User: What is the target?

Advisor: It is the protein component of ribonuclease P from Tsukamurella. The site spans helices, strands and loops, with basic residues surrounding a hydrophobic patch. All structures and outcomes here are computed predictions, not assay measurements.

User: Here is the target: MLPARYRMSSSRDFATAIKGGRRVGRRSIVVHVMNPAQPAMAFETASPATASERVPGLVVSGNRSMPVVPAPRVGLIVSKAVGNAVARHAVARRLRAAAATLVDELDDGALVVIRALRTATDESSDELAAQLRSGLIKLGAL

And the starting minibinder: SRRIYRLLARFLRVIKEEIEQGGPPKTLSAVREFFEELRSSDMDDYFVEDFREFFEEFREAKDSEDRAEVFYALYIDLEELLEELEEEN

Here is the predicted structure of the unmutated complex.
Amino acid sequence: MLPARYRMSSSRDFATAIKGGRRVGRRSIVVHVMNPAQPAMAFETASPATASERVPGLVVSGNRSMPVVPAPRVGLIVSKAVGNAVARHAVARRLRAAAATLVDELDDGALVVIRALRTATDESSDELAAQLRSGLIKLGAL
Amino acid sequence: SRRIYRLLARFLRVIKEEIEQGGPPKTLSAVREFFEELRSSDMDDYFVEDFREFFEEFREAKDSEDRAEVFYALYIDLEELLEELEEEN
Repeated sequence: MLPARYRMSSSRDFATAIKGGRRVGRRSIVVHVMNPAQPAMAFETASPATASERVPGLVVSGNRSMPVVPAPRVGLIVSKAVGNAVARHAVARRLRAAAATLVDELDDGALVVIRALRTATDESSDELAAQLRSGLIKLGAL
Repeated sequence: SRRIYRLLARFLRVIKEEIEQGGPPKTLSAVREFFEELRSSDMDDYFVEDFREFFEEFREAKDSEDRAEVFYALYIDLEELLEELEEEN
């Protein structure tokens, strides 16, 4: 459901979002956002070798002066507070579906961590998506 | 108890170092060693049962994304347990 390029794959990124980011609670989730590296990633001031005509992927390899801003990354924390493995997997699946509806609106480089609360087992994917959107808006990430 | 506290505090120190390195093989080894030390202790019945599901999920994770999510959930639960043990008088 959520494409792998949008999935968080390192514990360091989780720690960065949780310790260095901002957070907000909703009924059944806590949302953490670490904003992308601001103006240091300004693409318009990159070297002339940043011409996009060198597809595929619009990324010019071989030019060390050109930054590549990664896609936004979303990670989930579904701990034992939610329940057993069956319940945790079901909640994780719904959260990935919720995140998939929103990732295209996130800034490149953003780190988002979603922690499920105990009540998340009672929520549909649509209800979780609404809470996630609300939290991201509150945190200025949407 | 003070014995669980010491074991957990030592393990979490190792895990924090592993988070900075980010490598799945080292993290799996640290989790495995912690679980084996729990099995050899006389206080492991409920504690081991609570974390058995996470250990199996971590060991069987199919890709780095699933492994990172399972690992961080385990880490959060262990930190919460440590805090509870520190609050016991």

In binder helix 4, Glu69 forms salt bridges with target Arg7 and Arg96, and Glu80 with target Arg115. Would you expect glutamine in place of Glu69, plus phenylalanine in place of Glu80, to loosen the binder's hold?

Advisor: Yes, the predicted hold loosens greatly, and no reliable bound arrangement emerges. Lost charge pairing is a likely cause, though neither substitution can be blamed individually.

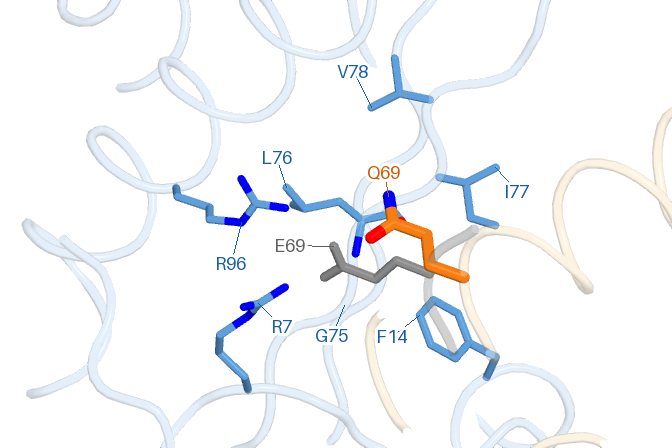
Glutamine (orange) in place of binder Glu69 (gray), with target residues in blue, including Arg7, Leu76 and Arg96. These views use one predicted model apiece and draw its polar contacts as dashes; a bond that most other predictions lack is treated as absent in the text.

User: Glu53, in binder helix 3, pairs with target Arg88 and hydrogen-bonds to the backbone of target Ala85. Does binding survive tyrosine in its place?

Advisor: No, predicted binding weakens sharply, leaving the binder's placement uncertain. A bulky, neutral ring presumably cannot replace the carboxylate beside that arginine.

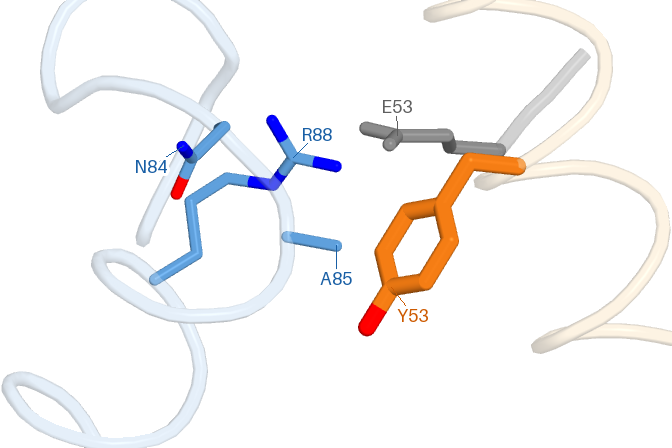
Tyrosine in place of binder Glu53, with target Ala85 and Arg88.

User: Gln21, in binder helix 1, grazes target Arg12. Does glycine in its place enhance affinity?

Advisor: No, predicted affinity is comparable. Glycine also just brushes that arginine, suggesting the side chain contributes little.

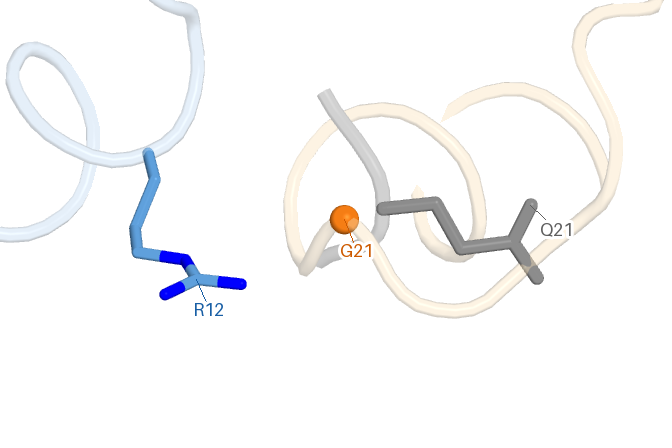
Glycine in place of binder Gln21, with target Arg12.

User: Besides its salt bridges, binder Glu69 rests against target Phe14 and Leu76, hydrogen-bonding to the latter's backbone. How does arginine in its place look?

Advisor: Very poor: modelled binding deteriorates severely, with no dependable docking. A positive charge probably repels target Arg7 and Arg96. The starting design remains the best so far.

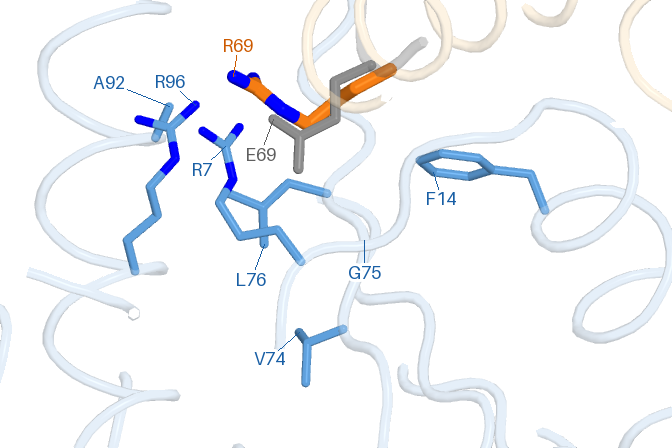
Arginine in place of binder Glu69, with target Arg7, Phe14 and Arg96.

User: Asp77, in binder helix 4, hydrogen-bonds to target Ser79 and the backbone of target Lys80. How would binding shift with serine in its place?

Advisor: It is predicted to strengthen, making this the best design so far. Serine keeps the backbone bond, while binder Glu80 takes over bonding to target Ser79. Binder Tyr72 gains contact with target Ser11, though binder Glu53 loses its backbone bond. A smaller side chain may let the helix settle better.

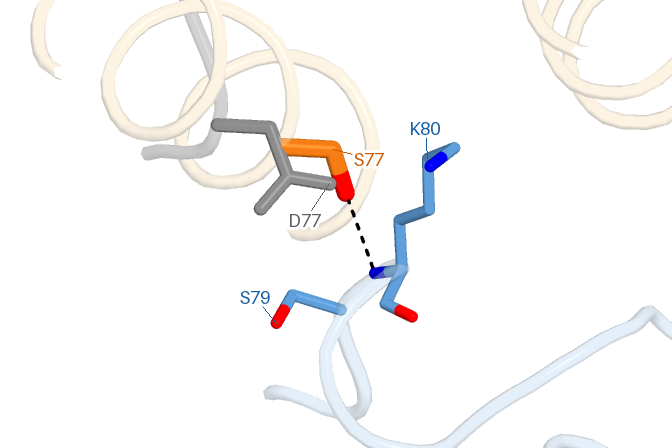
Serine in place of binder Asp77, with target Ser79 and Lys80.

User: Asp63, in a binder loop, makes no lasting target contact. With Ser77 carried forward, is the mutant with arginine in place of Asp63 a weaker or stronger partner?

Advisor: Apparently neither, by prediction. The arginine lies near the similarly charged target Arg7, but perhaps has room to avoid much repulsion. Asp63 stays.

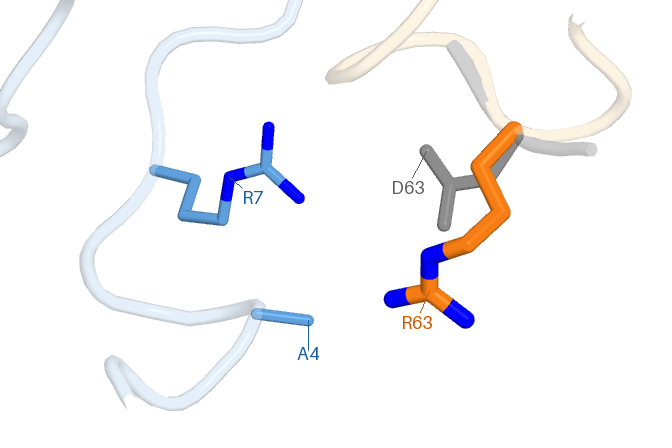
Arginine in place of binder Asp63, with target Ala4 and Arg7.

User: Binder loop residue Gly22 scarcely reaches target Arg12. Would you expect glutamate in its place to loosen the hold?

Advisor: No, the computed hold is about the same. Glutamate lies against that arginine without evident benefit, so glycine stays.

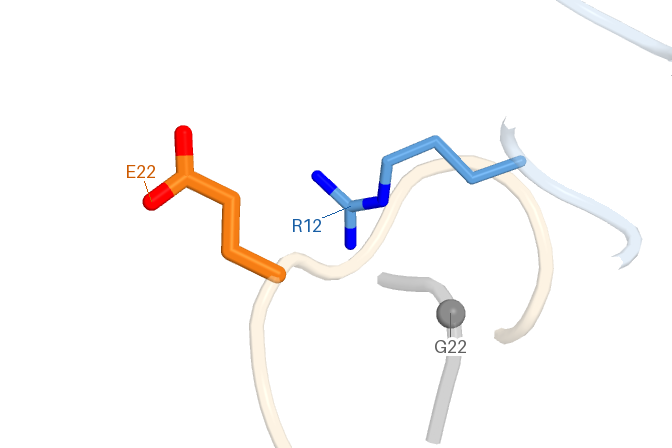
Glutamate in place of binder Gly22, with target Arg12.

User: Ile19, in binder helix 1, rests on target Ser11. Does binding survive histidine in its place intact?

Advisor: No, it is predicted to weaken. Histidine still meets that serine, and binder Tyr72 gains a bond to the serine's backbone, but binder Ala68 and Phe71 lose touch with target Ser10 and Ser11, respectively. The polar ring may disturb neighboring packing.

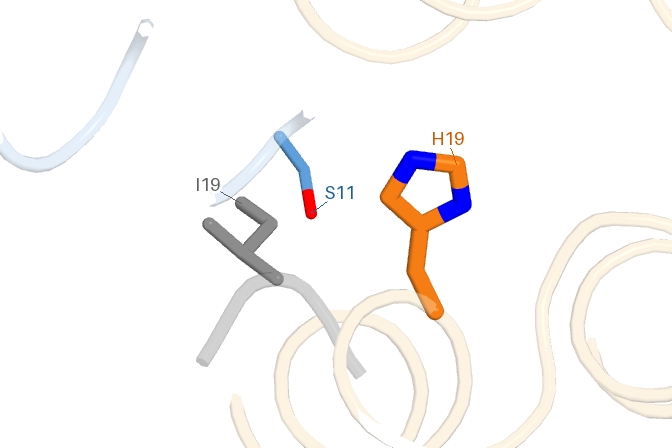
Histidine in place of binder Ile19, with target Ser11.

User: Phe47, in binder helix 3, has no consistent target contact. Does threonine in its place enhance affinity over the best design so far?

Advisor: Yes, predicted affinity is enhanced, and Thr47 is carried forward. It only skims target Lys80, but binder Phe54 now meets target Ser79, and binder Glu80 bonds to the backbone of target Ala81. The benefit may be indirect, through a shift in how the helices sit.

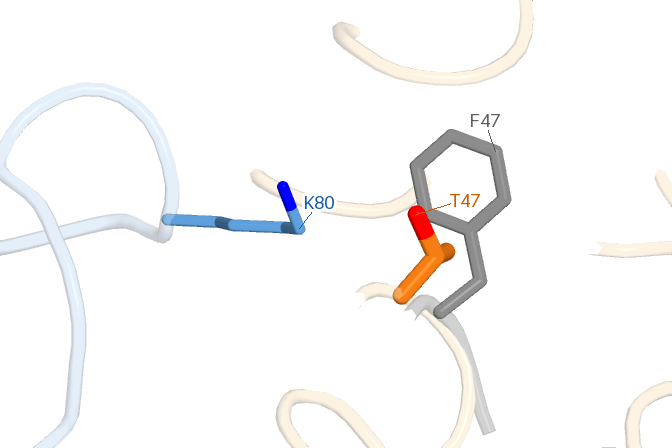
Threonine in place of binder Phe47, with target Lys80.

User: Phe54, in the same helix, lies against target Ser79, Lys80 and Arg88. How does glutamate in its place look?

Advisor: Poor; modelled binding deteriorates. Glutamate bonds to the backbone of target Lys80, but binder Ser77 loses that bond, and binder Tyr72 and Ile76 lose some packing. Even between basic residues, the ring's broad surface seems more useful than another charge.

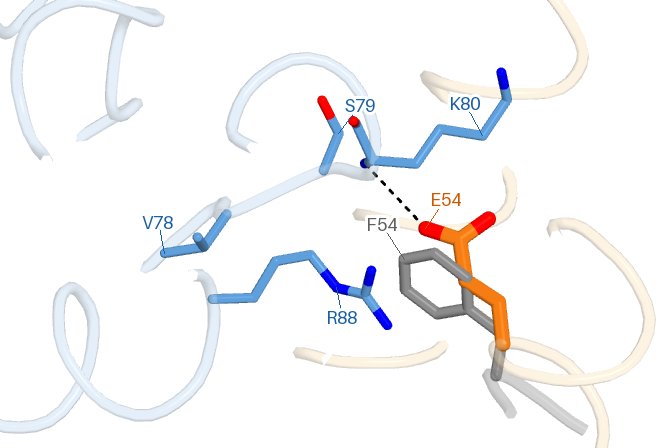
Glutamate in place of binder Phe54, with target Ser79, Lys80 and Arg88.

User: Binder Ser77 bonds to the backbone of target Lys80. How would binding shift with asparagine in its place?

Advisor: It would likely weaken greatly, and the prediction finds no convincing bound position. Asparagine may restore aspartate's bulk in a tight spot without its compensating charge.

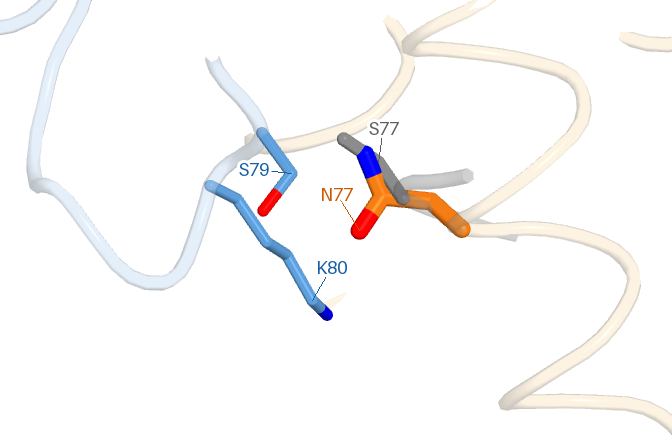
Asparagine in place of binder Ser77, with target Ser79 and Lys80.

User: Ala68, in binder helix 4, touches target Ser9 and Ser10. Is the mutant with valine in its place a weaker or stronger partner?

Advisor: Neither, the predictions suggest. Valine touches target Ser9, Ser11 and Phe14, while binder Phe71 loses contact with target Ser11. These changes may cancel out, and the best design so far is unchanged.

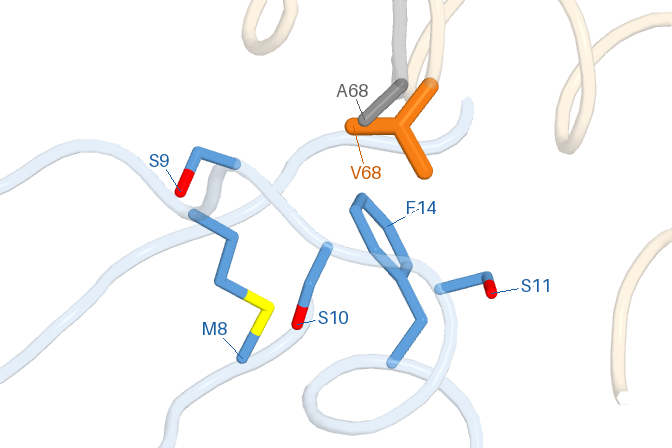
Valine in place of binder Ala68, with target Ser9, Ser11 and Phe14.

User: Asp50, in binder helix 3, forms a salt bridge with target Lys80. Would you expect alanine in its place, together with valine in place of Ala68 beside the target serines, to loosen the hold?

Advisor: No, the predicted hold tightens, and both substitutions are kept. Alanine touches target Lys80 without the bridge, and valine covers target Ser9, Ser10, Ser11 and Phe14. Binder Glu53 regains its bridge to target Arg88, and the backbone of binder Gly23 bonds to target Ser11, though some other contacts lapse. Since valine alone makes little difference, the gain probably needs Ala50, by itself or in combination.

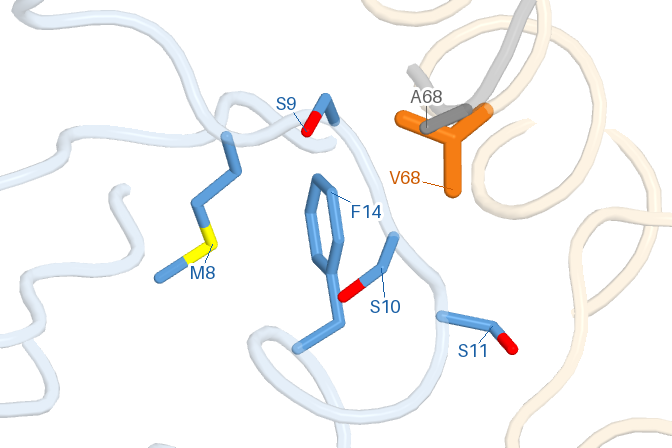
Valine in place of binder Ala68, with target Ser9, Ser10, Ser11 and Phe14.

User: Arg59, in binder helix 3, has no stable target contact, while Ile76, in helix 4, sits against target Ile77 and Ser79. Do alanine in place of Arg59 and threonine in place of Ile76 together enhance affinity?

Advisor: No, computed affinity is greatly diminished. Ala59 stays clear of the target and Thr76 keeps the same neighbors. New backbone bonds form elsewhere, but binder Glu80 loses its bridge to target Arg115, and binder Gly23 its bond to target Ser11. Poorer hydrophobic packing could contribute, but the two substitutions' effects cannot be separated.

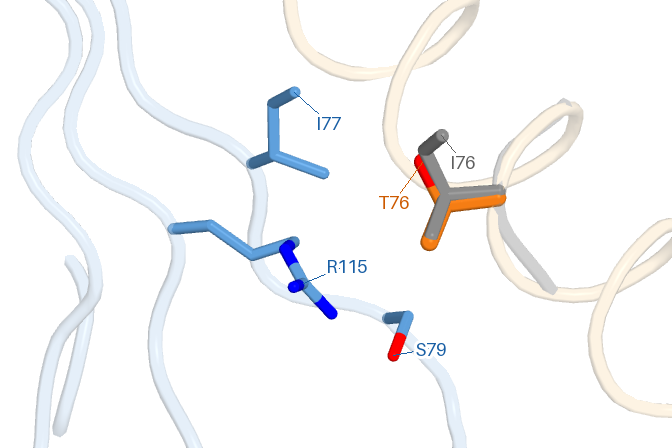
Threonine in place of binder Ile76, with target Ile77, Ser79 and Arg115.

User: Glu20, in binder helix 1, makes no sustained target contact. How does leucine in its place look?

Advisor: Unremarkable, with predicted binding essentially unchanged. Leucine does not engage the target either, which probably explains it, and is not kept.

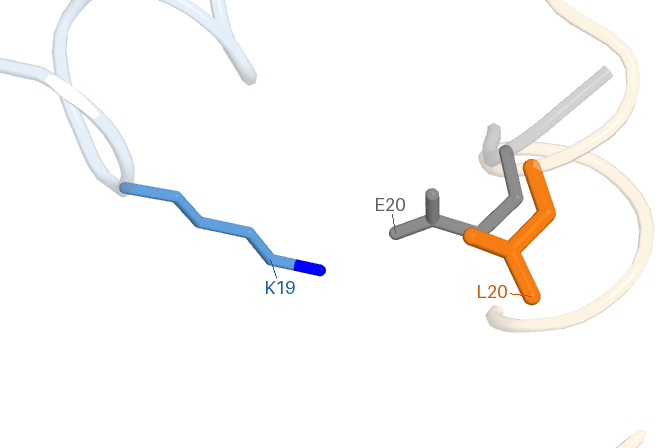
Leucine in place of binder Glu20, with target Lys19.

User: Binder Gly22 now grazes target Ser11 and Arg12. How would binding shift with glutamate in its place in this design?

Advisor: It is not expected to shift. Glutamate forms a salt bridge with target Arg12, but the cost of shedding water may offset it. Glycine stays.

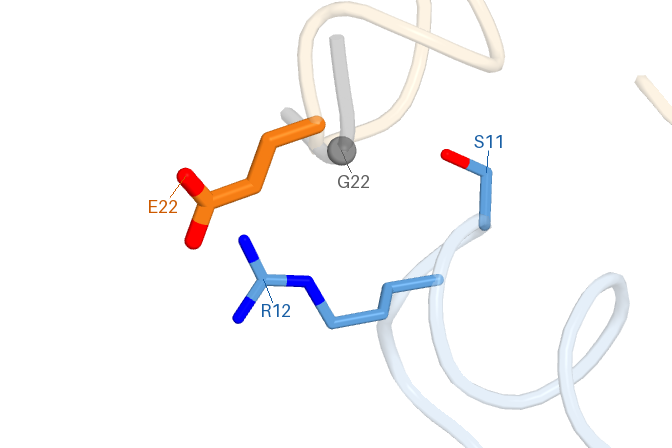
Glutamate in place of binder Gly22, with target Ser11 and Arg12.

User: Which design is best overall?

Advisor: The one carrying Thr47, Ala50, Val68 and Ser77, which has a confidently modelled interface and far better predicted binding than the start: SRRIYRLLARFLRVIKEEIEQGGPPKTLSAVREFFEELRSSDMDDYTVEAFREFFEEFREAKDSEDRVEVFYALYISLEELLEELEEEN

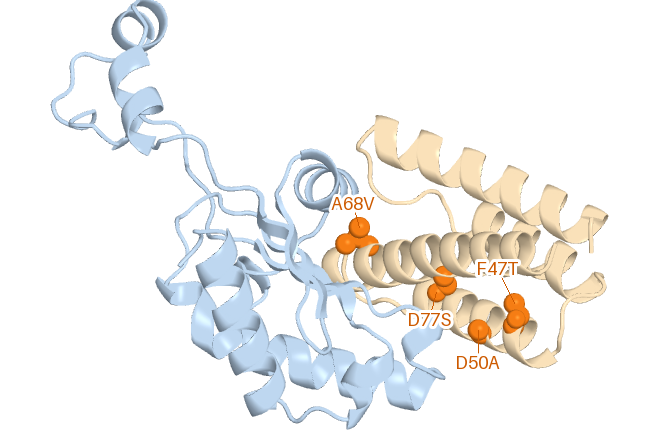
The final complex, with the target pale blue, the binder pale orange and side chains that differ from the start as orange spheres.

User: What does this target want from a binder?

Advisor: The predictions favor acidic side chains facing the target's arginines: binder Glu69 at Arg7 and Arg96, and binder Glu53 at Arg88, with further bridges from binder Glu57, Asp66 and Glu80. They favor aromatic or hydrophobic packing from binder Phe54 against target Lys80 and Arg88, and from binder Val68, Tyr72 and Ile76 across target Phe14, Ile18 and Ile77. Near target Lys80, they prefer small, neutral side chains, as in binder Thr47, Ala50 and Ser77.

On the binder, they argue against losing the acids at 53 and 69, and against histidine at 19, glutamate at 54, asparagine at 77, or threonine at 76 combined with alanine at 59. An extra salt bridge at the rim, as at 22, brings no predicted gain.